Interviewer: The binder covers a patch of loops and neighbouring helices around the Cys-Pro-Tyr-Cys motif of a bacterial glutaredoxin.

The target sequence is: MKTIMAFYLNGCPYCANAKKAVEELTRENAAYQSIDLTWYEETEHADLLPAHPYTYVPNMFVDDEKRYEAHPGEMYDETKAKIKAVFDSVL

The starting minibinder, 78 residues long, is: SSAEMRAFIVWLAGKSSLKLAKELVKEGVAEEYIKMFEEMLEEVKATGEGEEDENGFYPEMFLKKAIKLIKKYLKEAQ

Here is the predicted structure of the unmutated complex.
């Protein structure tokens, strides 16, 4: 069983895109429903950041290894494709 | 302008607020940014532009959290 940790900020439009992409991917492929994805709002979980270094939100870590990190200006289609790659890597 | 302010905040909203706050304190510009963000916060509240939009951007929430974090790290550095 693979666990993905995702860090985000409330009010971040890139994070909202990533959450929509996760919902769409899960609807499109039921295999993704077995993935244990947990969203951490970074300002409430500062204690987790030393082991999970990043600059941008949203992002995704598998076994403490960063597999996805957004960039400013990232568009929905890019976000969805990158998240799909993370999901496929943990199936 | 309001449009330029919004574009700047949208760009910043993709950066870790914790990392931003630490960088601003380290660079000695924390008080300047606190004042700037507080002015932006007042402006978006006054114009009704501070609430979450259709793209999930929530300027008021971002600004409030950024100000709080910068103040926290500034106090800890003193």
């Amino acid at each position: 069983m693979k666990t993905i940790m995702a860090f985000y900020l409330n009010g971040c439009p890139y994070c909202a895109n990533a959450k929509k992409a996760v919902e769409e991917l899960t609807r499109e492929n039921a295999a993704y429903q077995s993935i244990d994805l947990t969203w951490y709002e970074e300002t409430e979980h500062a204690d987790l950041l030393p082991a999970h270094p990043y600059t941008y939100v949203p992002n995704m870590f598998v076994d403490d290894e960063k597999r996805y990190e957004a960039h400013p200006g990232e568009m929905y289609d890019e976000t969805k494709a990158k998240i799909k790659a993370v999901f496929d890597s943990v199936l | 302008s309001s449009a330029e302010m919004r574009a700047f905040i949208v760009w910043l909203a993709g950066k870790s607020s914790l990392k931003l706050a630490k960088e601003l304190v380290k660079e000695g510009v924390a008080e300047e940014y606190i004042k700037m963000f507080e002015e932006m916060l007042e402006e978006v509240k006054a114009t009704g532009e501070g609430e979450e939009d259709e793209n999930g951007f929530y300027p008021e929430m971002f600004l409030k959290k950024a100000i709080k974090l910068i103040k926290k790290y500034l106090k800890e550095a003193q």

How do they meet?

Designer: Binder residues 11 to 19 run from the first helix through a loop into the second, pairing backbones with target Thr55 and Val57 and hydrogen bonding to target Glu42. A later loop and the fourth helix lie along target Asn10 to Pro13. These structures and binding effects may be plausible, but all are computed, not measured.

Interviewer: What does the swap F57I do?

Designer: Computed binding goes down sharply. In the start, binder Phe57 reaches from its loop to rest against target Pro13. With isoleucine, the binder cannot be placed with confidence, which suggests that being hydrophobic is not enough here.

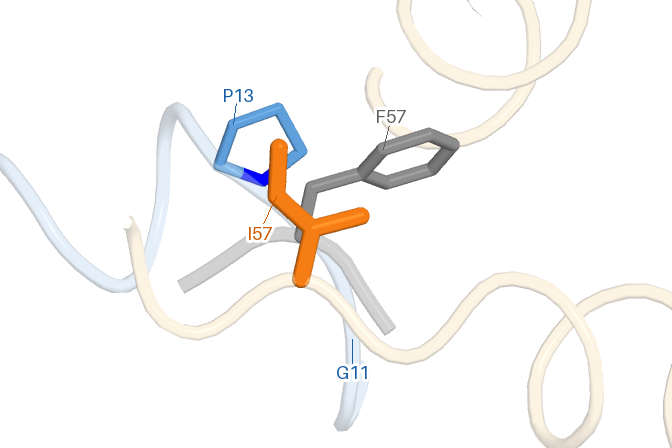
F57I is shown with the old side chain gray, the new one orange, and target Gly11 and Pro13 blue. Each close-up shows one of several predicted models, with close polar atoms joined by dashes; the text counts only contacts that most of the models share.

Interviewer: And F57S, at the same position?

Designer: It also comes out far behind the start in the prediction, with no reliable placement. Small, polar serine probably cannot replace the broad face that an aromatic ring offers a proline.

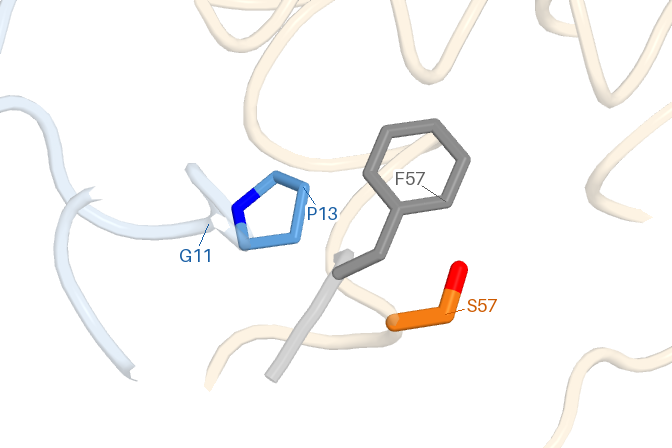
F57S is laid onto the earlier design's pose, beside target Gly11 and Pro13.

Interviewer: How does A13F/G14F fare?

Designer: The pair is computed to be unfavorable. In the first helix, binder Ala13 only grazes the target, while Gly14 makes a backbone hydrogen bond with target Val57. The new pose is uncertain. Two rings may crowd this close approach, but neither can be blamed separately.

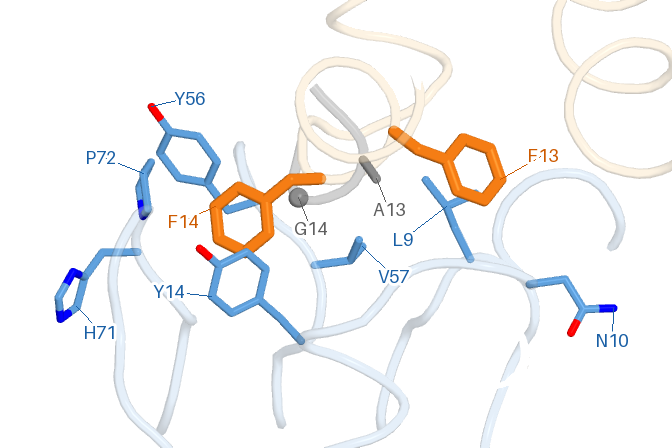
A13F/G14F appears among target residues including Leu9, Tyr14, Tyr56 and Val57.

Interviewer: What about S17A/K19Q?

Designer: It is predicted to be tolerated, without gain, so the start remains the running best. In the second helix, alanine keeps serine's contact with target Leu9 and its backbone bond to target Glu42. Glutamine gives up lysine's hydrogen bond and packing with target Thr55, while binder Phe62 gains contact with Leu9. These changes may offset each other.

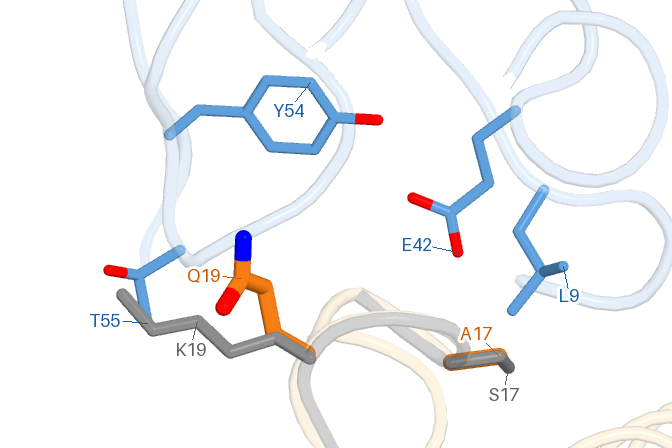
S17A/K19Q is drawn with target Leu9, Glu42, Tyr54 and Thr55.

Interviewer: What happens with G14V?

Designer: Computed binding goes down, and no dependable pose emerges. Branched valine may hinder the close backbone approach to target Val57 that glycine allows.

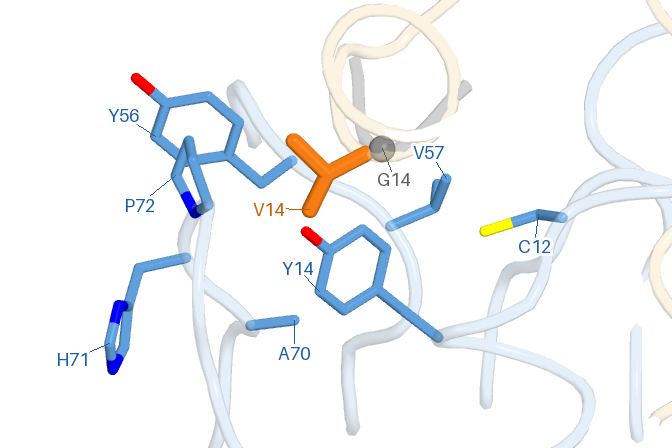
G14V is shown with nearby target residues, including Tyr14, Val57 and Pro72.

Interviewer: And A13W?

Designer: It is predicted to be severely damaging. Binder Ala13 lies just within reach of target Leu9, Cys12, Pro13 and Val57, probably leaving too little room for tryptophan. The variant's placement is unresolved.

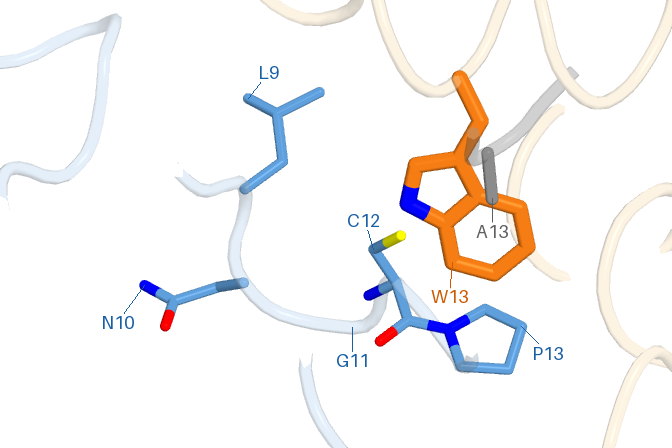
A13W appears beside target Leu9 through Pro13.

Interviewer: How does L18I compare?

Designer: Computed binding goes up substantially, making this the running best. Like leucine, isoleucine in the second helix nestles against target Glu42, Ala46 and Leu49, with its backbone bonded to Glu42. Elsewhere, binder Val10 and Ala13 gain packing with target Tyr14 and Cys12 respectively, while binder Lys19 loses its packing against target Thr55. The different branching may seat the binder better, though the local contacts alone do not explain the gain.

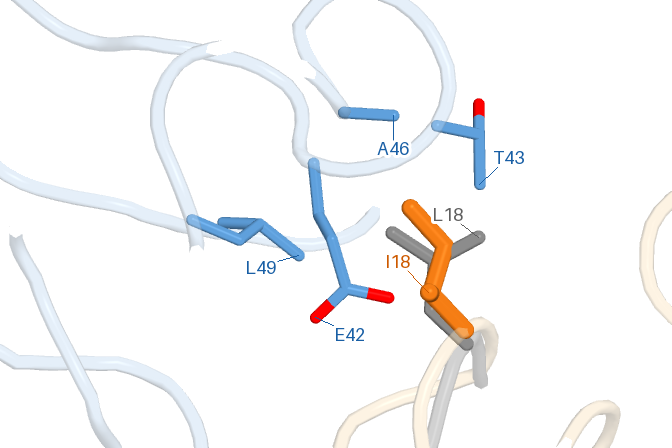
L18I is drawn with target Glu42, Thr43, Ala46 and Leu49.

Interviewer: With Ile18 carried forward, what does G56N do?

Designer: The design falls far behind in the prediction. Binder Gly56, in a loop, skims target Gly11 to Pro13 and Ala16, and asparagine leaves the pose in doubt. The loop may need glycine's small size or backbone freedom.

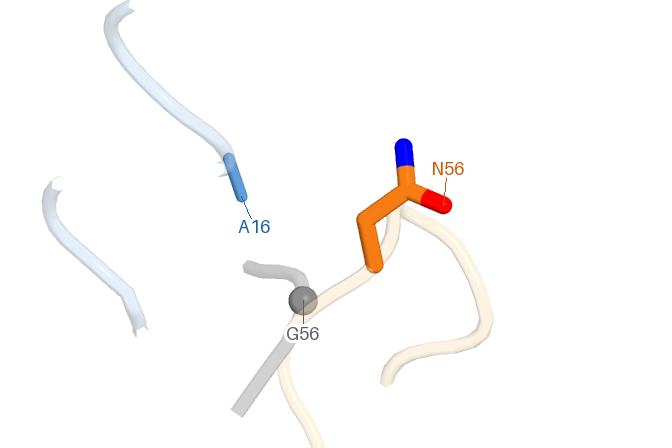
G56N is shown near target Ala16.

Interviewer: What about G14Y?

Designer: It is computed to be strongly unfavorable. Tyrosine keeps the backbone bond to target Val57, adds packing against target Tyr14, Tyr56 and Ala70 to Pro72, and hydrogen bonds to the target backbone at His71, Gly73 and Glu74. These contacts do not explain the loss, though accommodating the ring may cost more than they return.

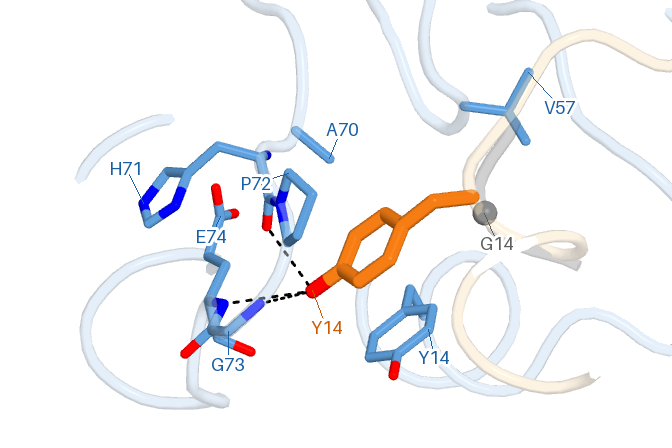
G14Y appears with target Tyr14, Val57 and Ala70 through Glu74.

Interviewer: And G56Y?

Designer: Computed binding drops steeply. Glycine's light contact around target Pro13 gives way to an uncertain pose, as with asparagine, again suggesting a loop that accepts side chains poorly.

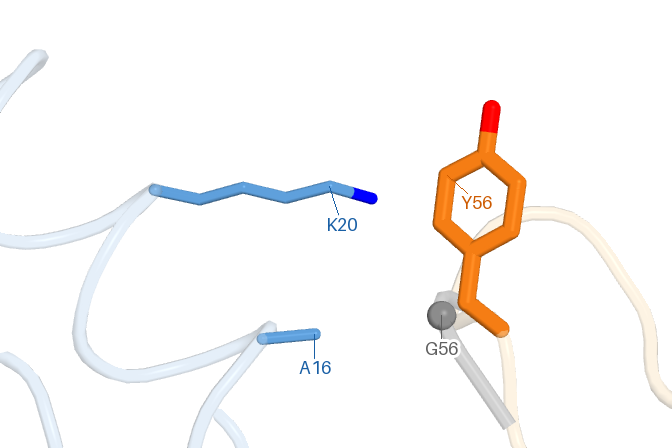
G56Y is drawn beside target Ala16 and Lys20.

Interviewer: How does M61L fare?

Designer: It comes out ahead in the prediction and joins Ile18 in the running best. From the fourth helix, both methionine and leucine lean against target Asn10, so the contacts give no clear reason. Less flexible leucine may lose less freedom on binding.

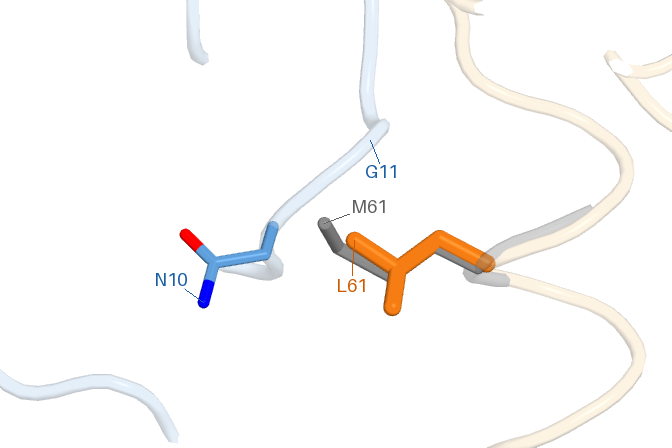
M61L is shown with target Asn10 and Gly11.

Interviewer: What does W11I/S16H do?

Designer: Together they are predicted to be very damaging. Binder Trp11 lies against target Pro72, which isoleucine scarcely reaches. In the loop, histidine keeps serine's backbone bond to target Thr55 but loses its hydrogen bond to target Glu42. Binder Ser17 gains a bond to Glu42, yet Ile18 loses its hold there and Val10 leaves target Tyr14. Either swap could be responsible.

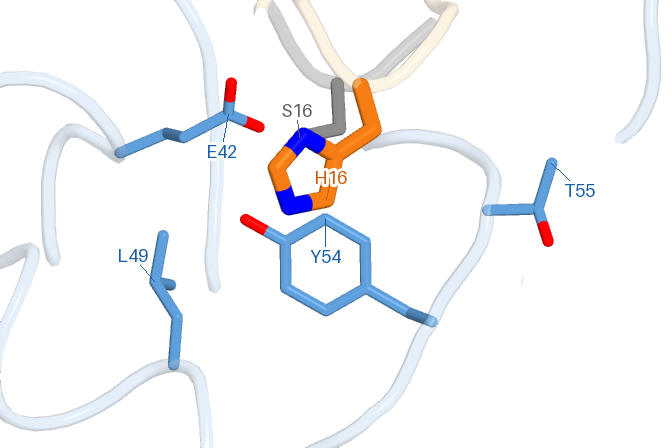
S16H appears with target Glu42, Leu49, Tyr54 and Thr55.

Interviewer: And W11F/F62I?

Designer: This pair is computed to be favorable, and both swaps enter the running best. Phenylalanine preserves an aromatic contact with target Pro72. In the fourth helix, Phe62 only brushes target Leu9, whereas Ile62 settles against target Gly11. Binder Lys15 loses its packing with target Tyr56. The credit cannot be divided between the swaps.

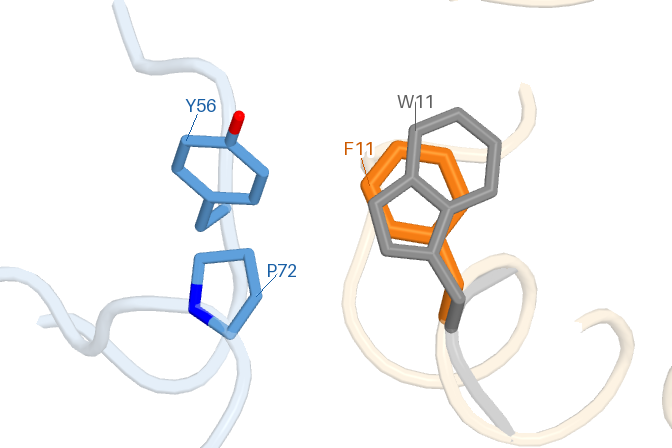
W11F is drawn beside target Tyr56 and Pro72.

Interviewer: What happens with G14S?

Designer: Computed binding is about level, so glycine stays. Serine keeps the backbone bond to target Val57 and adds contact with target Tyr14, while binder Lys15 regains target Tyr56. There seems to be room for a small side chain.

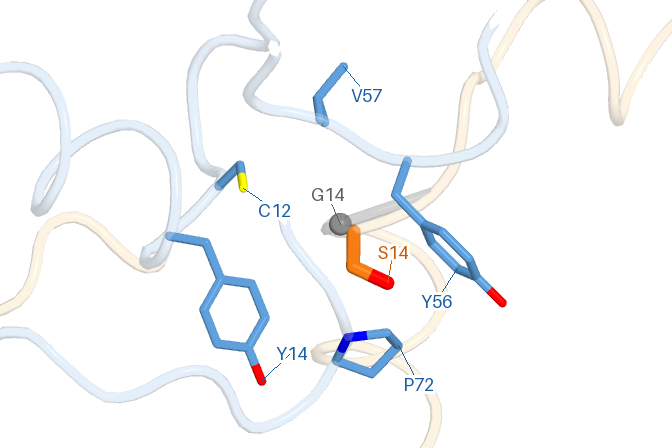
G14S is shown among target Cys12, Tyr14, Tyr56, Val57 and Pro72.

Interviewer: How does K19I/Y58D compare?

Designer: It comes out behind the running best in the prediction. Isoleucine cannot make lysine's hydrogen bond to target Thr55. Aspartate keeps the loop's backbone bond to target Gly11 but lacks tyrosine's packing there. Binder Lys15 and Ile62 pick up target Tyr56 and Leu9 respectively, apparently without compensating.

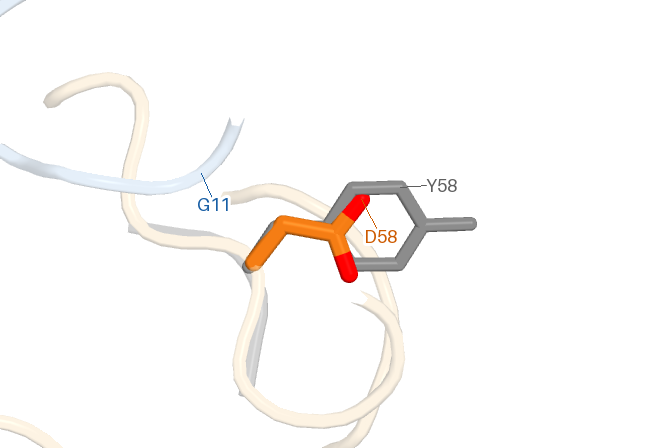
Y58D appears next to target Gly11.

Interviewer: What about K15H/F57V?

Designer: Computed binding goes down. Histidine rests against target Thr55, which the loop's lysine only grazes, and valine still meets target Pro13. Losing the Phe57 ring may matter, as the single swaps suggest, but this design does not isolate it.

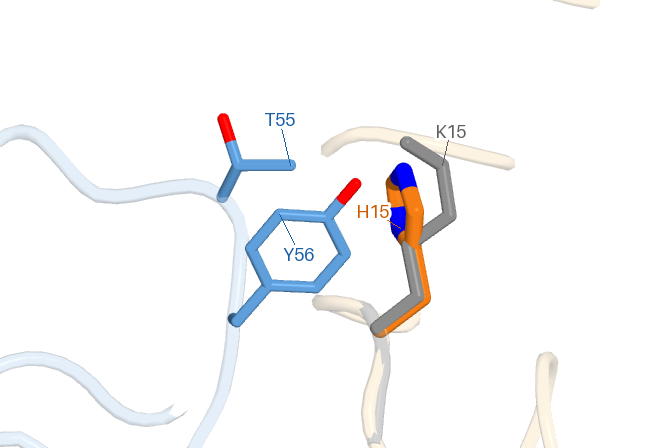
K15H is drawn with target Thr55 and Tyr56.

Interviewer: And S16T/N55Y?

Designer: The combination is computed to be highly unfavorable. Threonine retains serine's contacts with target Glu42, Tyr54 and Thr55, and binder loop position 55 stays at the fringe of target Pro13 and Ala16. Binder Ile18 loses its packing against Glu42, but that hardly explains so large a drop.

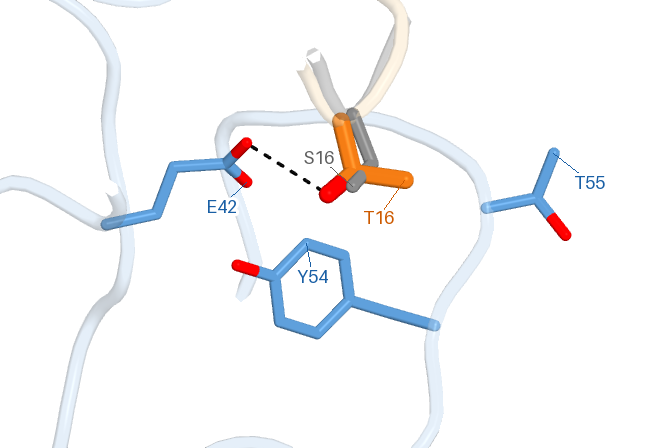
S16T is shown with target Glu42, Tyr54 and Thr55.

Interviewer: What does F57M/Y58K do?

Designer: It is predicted to be damaging. Methionine keeps contact with target Pro13, while lysine preserves tyrosine's interactions with target Gly11 and adds a hydrogen bond to target Asn10. The contacts leave the loss unexplained, though two flexible chains may support this loop less well than two rings.

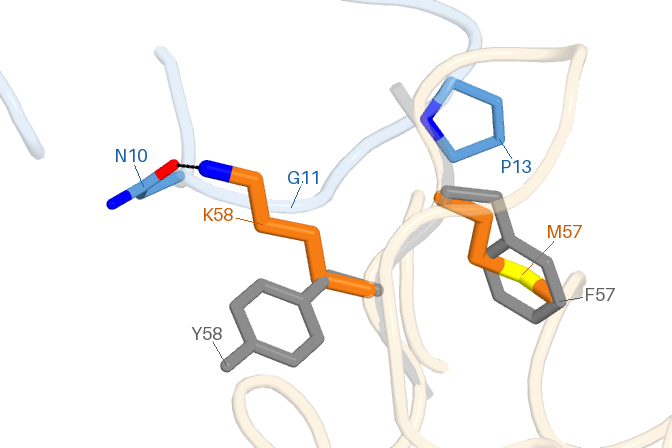
F57M/Y58K appears beside target Asn10, Gly11 and Pro13.

Interviewer: Which design is best overall?

Designer: The one carrying W11F/L18I/M61L/F62I, which comes out far ahead of the start in the prediction and has a confidently modelled interface.

Its sequence is: SSAEMRAFIVFLAGKSSIKLAKELVKEGVAEEYIKMFEEMLEEVKATGEGEEDENGFYPELILKKAIKLIKKYLKEAQ

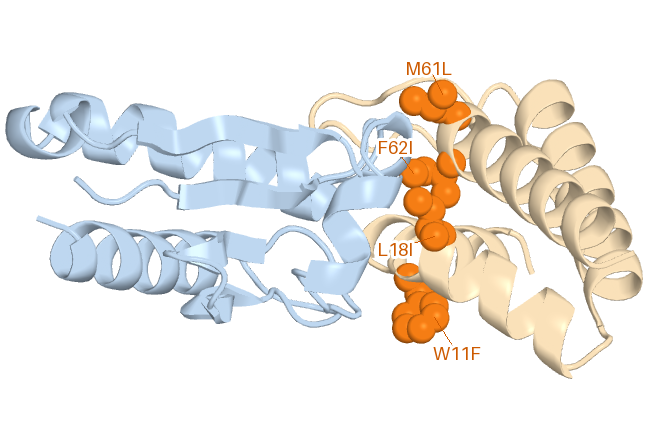
The whole complex shows the target in pale blue and the binder in pale orange, with side chains that differ from the start as orange spheres.

Interviewer: What does this target want from a binder?

Designer: The predictions favor close backbone pairing surrounded by well-fitted packing. Binder positions 14, 16 and 58 bond to the backbones of target Val57, Thr55 and Gly11 respectively. Binder residues 16 to 18 hold target Glu42, with serine retained at 16. The best-supported side chains are isoleucine at 18 against target Ala46 and Leu49, leucine at 61 against target Asn10, and phenylalanine at 57 against target Pro13.

Paired swaps give less direct support for Phe11 with Ile62, and for keeping Tyr58. Binder Lys65 forms a salt bridge with target Glu41, though no swap tests it.

The predictions argue against bulk at binder position 13, side chains larger than serine at 14, and replacing Gly56 or Phe57. Where the chains already approach closely, they favor small residues, even when a larger one makes more contacts.